# Reshaping a minibinder against CheW

A glutamate sits on a strand of CheW, the bacterial chemotaxis protein, presenting a negative charge between a lysine and a valine.

The target sequence: MATQYVVFSLNDQCYGVEIFKIKEVFSYRKITPLPHVKGFVKGIINLRGVILPVFDLREKFGLPSADYTPFHVIIVVEIAGRVMGVIADEISDVVEIQADDFQNTGNLPPGISREYLAGVGRKDDMMTILLDVDRLLSQEELEMVDAT

The starting 94-residue minibinder: MKEKIKEIVEEYEELRKKIKEETGYEVEEIKEEIEKLKEEKDKNKAALEIFKLEYAFDKAIEEPKDEKILEYLKKENEKIYEKGLEVVEEARKQ

Here is the predicted structure of the unmutated complex.
Amino acid sequence: MATQYVVFSLNDQCYGVEIFKIKEVFSYRKITPLPHVKGFVKGIINLRGVILPVFDLREKFGLPSADYTPFHVIIVVEIAGRVMGVIADEISDVVEIQADDFQNTGNLPPGISREYLAGVGRKDDMMTILLDVDRLLSQEELEMVDAT
Amino acid sequence: MKEKIKEIVEEYEELRKKIKEETGYEVEEIKEEIEKLKEEKDKNKAALEIFKLEYAFDKAIEEPKDEKILEYLKKENEKIYEKGLEVVEEARKQ
Repeated sequence: MATQYVVFSLNDQCYGVEIFKIKEVFSYRKITPLPHVKGFVKGIINLRGVILPVFDLREKFGLPSADYTPFHVIIVVEIAGRVMGVIADEISDVVEIQADDFQNTGNLPPGISREYLAGVGRKDDMMTILLDVDRLLSQEELEMVDAT
Repeated sequence: MKEKIKEIVEEYEELRKKIKEETGYEVEEIKEEIEKLKEEKDKNKAALEIFKLEYAFDKAIEEPKDEKILEYLKKENEKIYEKGLEVVEEARKQ
């Protein structure tokens, strides 16, 4: 069964998240840090009265750090009934990935675990790393979201 | 869906004009994404364009420094966001 993914980029690499998991996208803004949290949890933001945690996927994936600007995006995703933000460089397209377009995961960036990988897709000669956002966070990380 | 999208396009055009009038700030990305949304028939691609418009307007709103203008623009953007959410939710039920 084909699934629609919103493609976003991190450090010139394309990633996909199921379109139905995305609630909204807004510009990067200053994040209120939380004490004693892991590095890839940047902190919280207030979005129209709702406090939500924000995660830095560069930190999660072990990619080089970036200086974030309003040109970066925060993608609001729903994971197992929980709402959180993830920082990305931009969103670009919606793609449909079919089963016969899946490839092996032999060329993953360092720090990306097969655990949270839904697959690797190919469209228009672009490789897209498809994330299973429901598996992106460990149980400990999900409990931290619940505590915020 | 098609009528909700047309209404959303008209409201984004009005907000874009208001931002320019009140702040002098013109967002070229907003013009481009509005045109794409006008022509889009695929519900999922329309949802993507709505996400891009939400981003572009949210960025434009954070640029002004006049508190009264900023409060007004945030209220108008929230109204459009709520209508956009209806379109996105309708695409999800497909």

That glutamate is the target's E24. Each round makes changes to the running best, initially the starting design, which has no reliable modelled placement on CheW. However plausible, the structures and binding effects here are computed, not measured.

## Round 1: L48I, F51M and Y81F

This variant is predicted to bind more weakly and is dropped. L48I and F51M exchange hydrophobic side chains in binder helix 3, while Y81F removes a hydroxyl in helix 4. Neither design docks convincingly, so contacts offer no explanation.

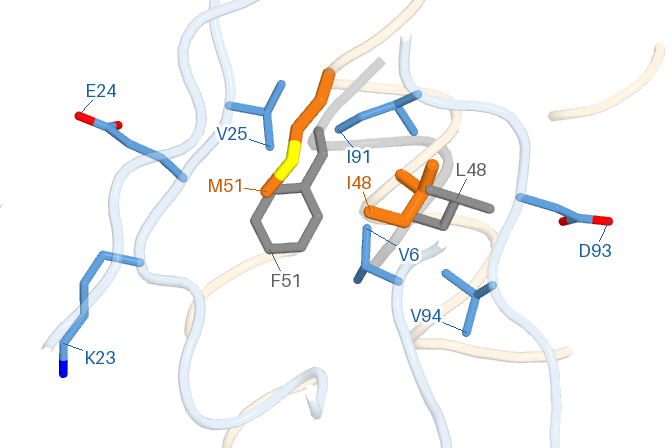
F51M and L48I near target V6, E24, V25 and I91, with old side chains gray, new ones orange and target residues blue. Each close-up shows one of several predicted models, with close polar atoms joined by dashes; the text follows the consensus of the predictions, so the two can differ.

## Round 2: A47M, E54Q and K59R

Predicted binding is improved, and all three changes are kept. A credible complex appears along helix 3: M47 rests on target I19 and F20, Q54 touches target E24 and hydrogen-bonds to the V25 backbone, and R59 meets target S27, P70 and F71. Added hydrophobic bulk and the removal of an acid beside E24 may both help, but their effects cannot be separated.

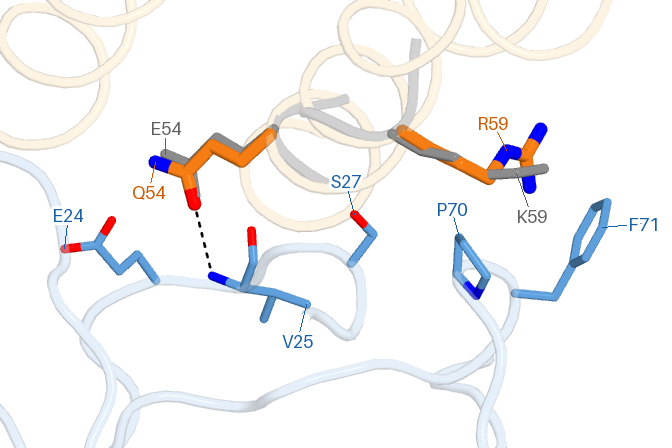
K59R and E54Q with target E24, V25, S27, P70 and F71.

## Round 3: F51L and R59S

Predicted affinity decreases, so the running best stands. Binder F51 had covered target I22, E24 and V25, and R59 had reached target F71. With both side chains smaller, the placement becomes uncertain, perhaps through lost packing.

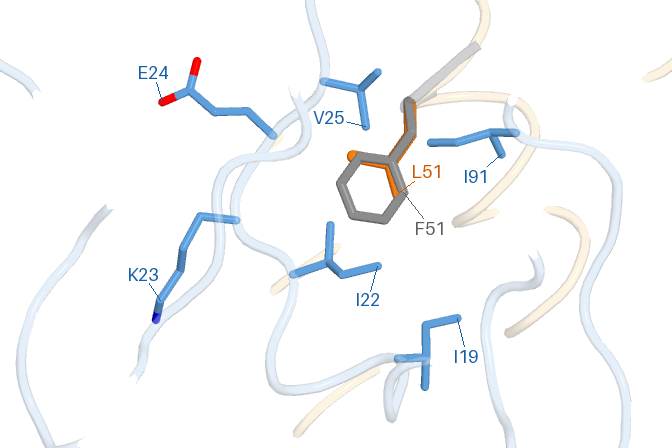
F51L with target I19, I22, E24 and V25.

## Round 4: Y81R

The design is predicted to bind more tightly, and R81 is carried forward. The tyrosine lay against target E24 and R48 and hydrogen-bonded to the V25 backbone. Arginine preserves that bond, touches target F26 and forms a salt bridge with E24, a likely source of the gain. Binder E78 also pairs with target R48, although binder Y55 loses contacts with target V25 and F26.

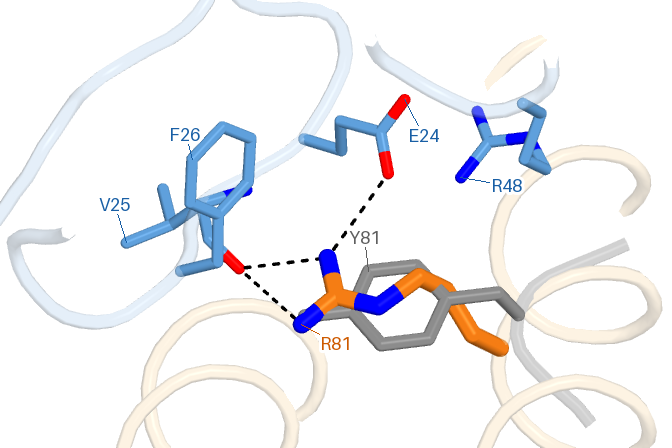
Y81R with target E24, V25, F26 and R48.

## Round 5: L48F

Predicted affinity increases, making this the running best. Leucine reached target D93 and V94; phenylalanine also covers V6, I91 and S92. The broader ring probably buries this largely hydrophobic patch better, outweighing binder K52's lost hydrogen bond to the target S92 backbone.

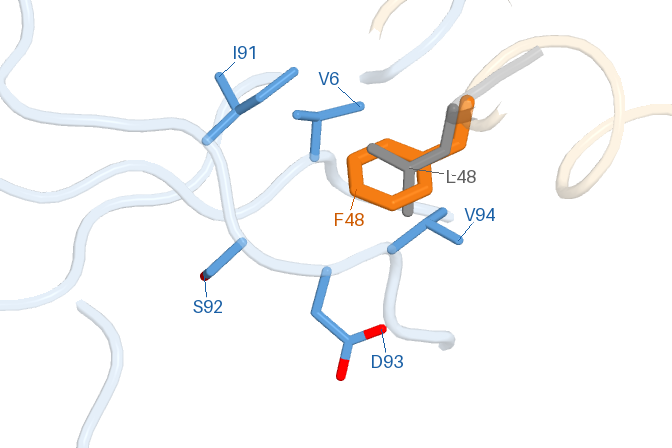
L48F with target V6, I91, S92, D93 and V94.

## Round 6: M47R, F48I and D58Y

Predicted binding is sharply reduced, and the variant is discarded. No dependable complex remains. A charge replaces the methionine on hydrophobic target I19 and F20, the ring at binder 48 disappears, and binder D58's salt bridge to target R29 is forfeited. Any of these could contribute.

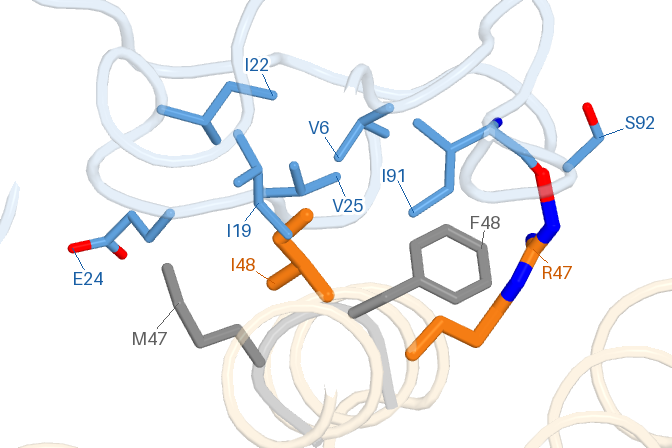
F48I and M47R with target V6, I19, I22 and I91.

## Round 7: Q54Y and V88D

This pair is expected to reduce affinity greatly and is not kept. Again the binder has no clear placement. Tyrosine may fit poorly where Q54 bonded to the target V25 backbone, while aspartate puts a charge where helix 4's V88 grazed target I22 and K23.

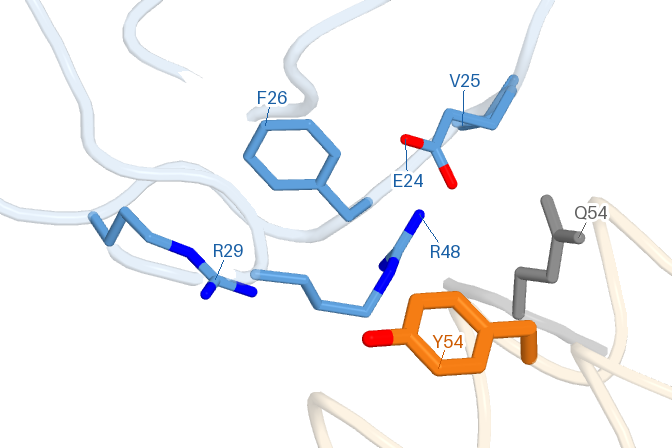
Q54Y with target E24, V25 and F26.

## Round 8: N44M, K52L and R59Y

The variant is predicted to bind much more weakly, leaving the running best unchanged. M44 still touches target Q4, I19 and F20 but lacks asparagine's hydrogen bond to Q4. L52 meets target I91 as lysine did, and Y59 retains target P70 and F71 but loses S27. Binder R92 also loses its salt bridge to target E78. These modest differences do not clearly explain so large a drop.

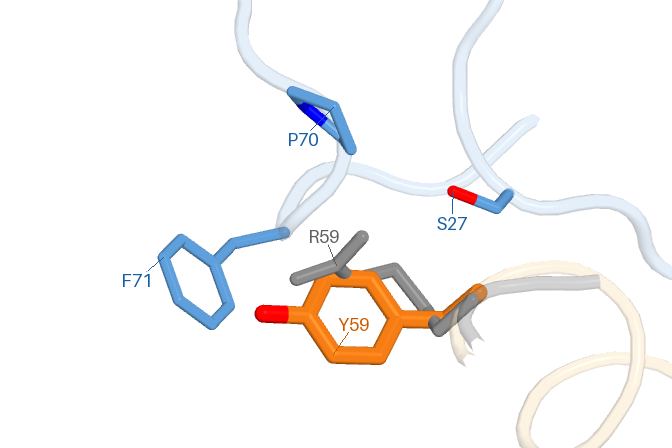
R59Y with target S27, P70 and F71.

## Round 9: Y55K and D58F

Predicted affinity decreases steeply, and both changes are set aside. K55 gains a salt bridge with target E90 but gives up tyrosine's packing and backbone hydrogen bond at target F71. F58 stays against the target strand, without aspartate's bonds to the S27 backbone and R29. The new charge pair apparently cannot offset these losses.

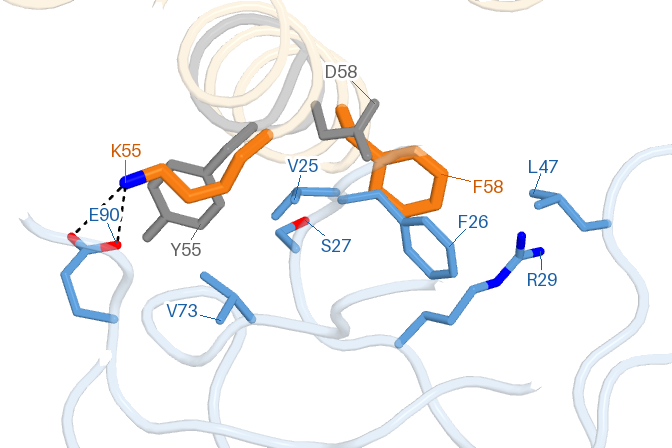
Y55K and D58F with target F26, S27, R29, V73 and E90.

## Round 10: M47D, F51Q and V88W

Predicted binding is greatly reduced, so none is retained. D47 abandons methionine's contacts with target I19 and F20. Q51 hydrogen-bonds to the target V25 backbone but, unlike the ring, misses I22 and K23. Although W88 now reaches target I19, F20 and K23, making helix 3's hydrophobic face polar probably costs more.

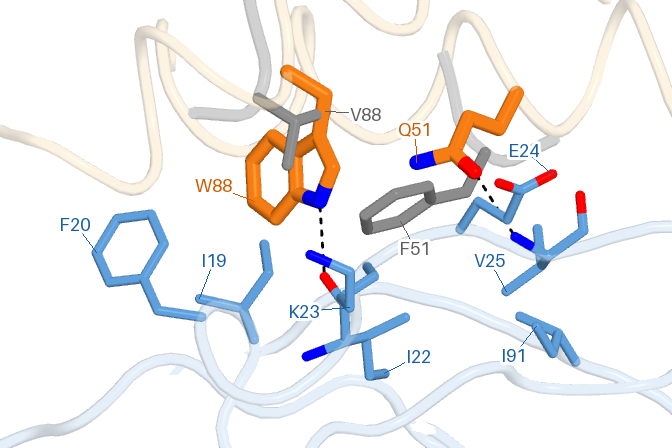
F51Q and V88W with target I19, F20, I22, K23, E24 and V25.

## Round 11: N44H and E63Q

These changes are expected to enhance affinity, and both join the running best. H44 lies against target Q4, I19 and F20 as asparagine did, without the hydrogen bond to Q4. Binder 63 makes no lasting contact in either form. The contacts leave the gain unexplained.

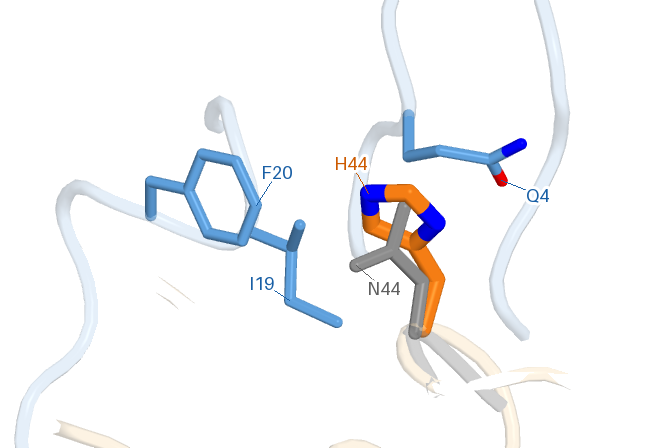
N44H with target Q4, I19 and F20.

## Round 12: E49L and P64A

Predicted affinity increases, and the pair is carried forward. Neither position, in helix 3 or the following loop, contacts CheW consistently before or after. Binder K52 picks up target I91, so the benefit may be indirect, perhaps through the binder's own fold.

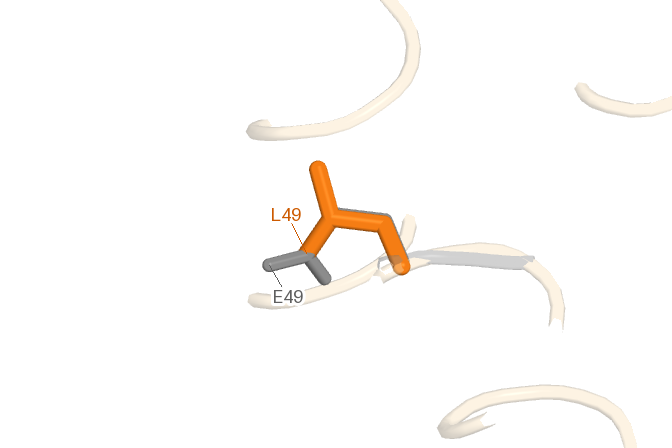
E49L, with no target residue close enough to be drawn.

## Round 13: F48I and R81Y

The design is predicted to bind more weakly and is passed over. I48 keeps most of the ring's neighbours but loses target S92. Y81 retains the bond to the target V25 backbone, without the E24 salt bridge or F26 contact. This agrees with rounds 4 and 5, though the loss cannot be divided between the changes.

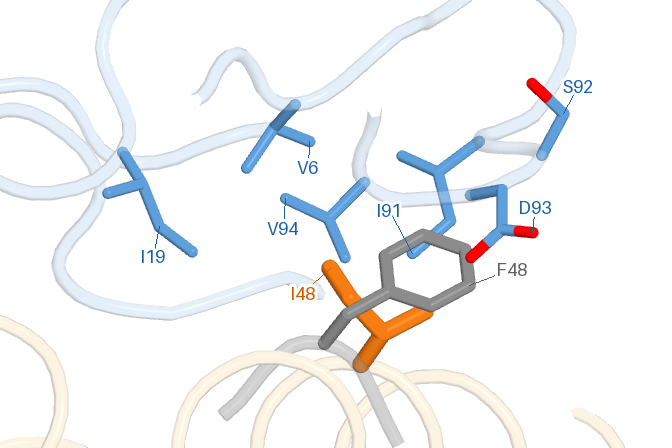
F48I with target V6, I91, S92, D93 and V94.

## Round 14: F48E and D58M

Predicted binding is severely reduced, and the running best stays. The binder shifts, and E48 trades the whole patch around target V6 and I91 for a hydrogen bond to Q4. M58 still touches target F26 and S27 but loses the S27 backbone bond. Each position plausibly receives the wrong chemistry for its surroundings.

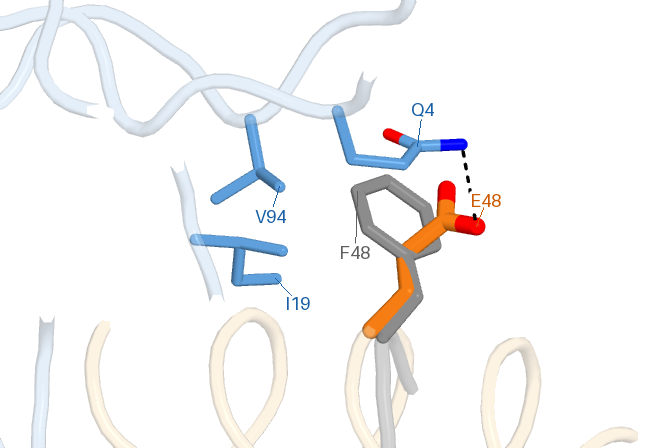
F48E with target Q4, I19 and V94, the old binder overlaid on the new pose.

## Round 15: F51E

This change alone is expected to reduce affinity drastically and is rejected. The ring spanned target I19 and I22 through V25. Glutamate touches only E24 and V25, bringing like charges together. The binder shifts and its M47 leaves target I19 and F20, probably reflecting both repulsion and lost hydrophobic packing.

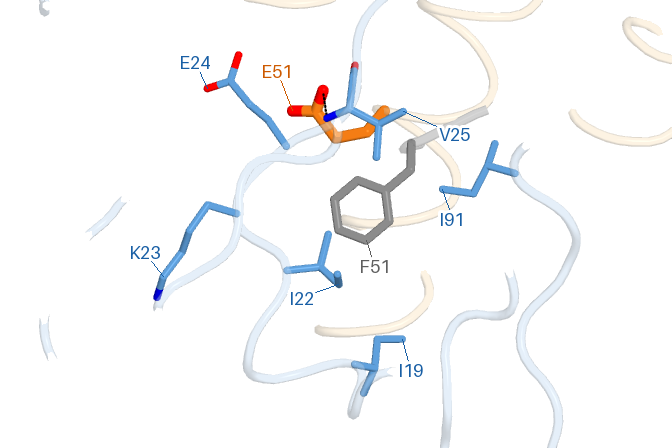
F51E with target I19, I22, K23, E24 and V25.

## Round 16: Y55K, R59K and E78Q

The variant is predicted to bind far more weakly and is not adopted. K55 hydrogen-bonds to the target F71 backbone, as tyrosine did, but no longer packs against F71 or S27. K59 also loses target S27, and binder Q78 cannot form the salt bridge with target R48. The losses may well add up.

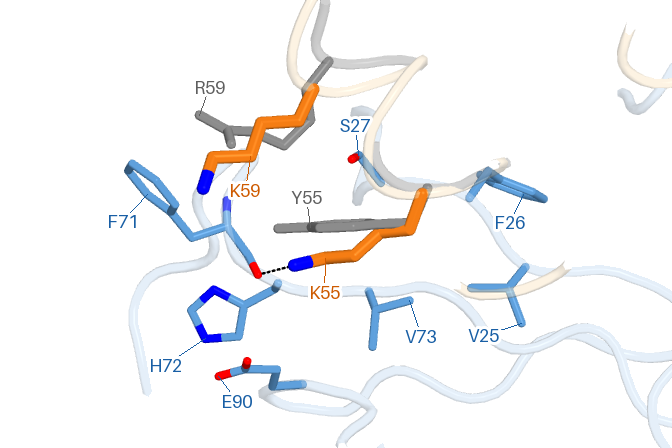
Y55K and R59K with target S27, F71 and V73.

## The final design

The overall best comes from round 12. It has a confidently modelled interface and is predicted to bind far more tightly than the start.

Its sequence: MKEKIKEIVEEYEELRKKIKEETGYEVEEIKEEIEKLKEEKDKHKAMFLIFKLQYAFDRAIEQAKDEKILEYLKKENEKIREKGLEVVEEARKQ

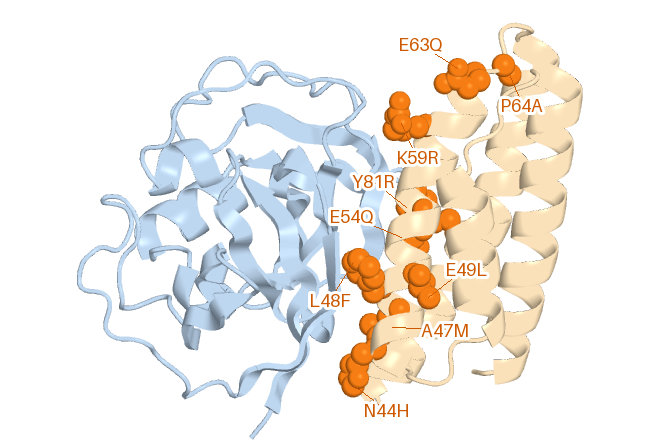
The final complex, with the target pale blue, the binder pale orange and side chains that differ from the start as orange spheres.

## What CheW wants from a binder

The predictions favor a hydrophobic face on helix 3, with F48 over target V6, I91 and V94, and F51 across target I19 and I22 through V25. Beside target E24, they favor arginine at binder 81. Single changes support all three preferences.

Evidence from combined changes favors M47 on target I19 and F20, H44 nearby, and Y55 and R59 against target S27 and F71. It also supports polar Q54 and D58, which hydrogen-bond to the target backbone at V25 and S27, and acidic binder E78 opposite target R48.

The predictions argue against an acid at binder 51 and, less directly, against charges at 47 or 48, smaller replacements for the aromatic rings, and hydrophobic side chains in place of Q54 or D58.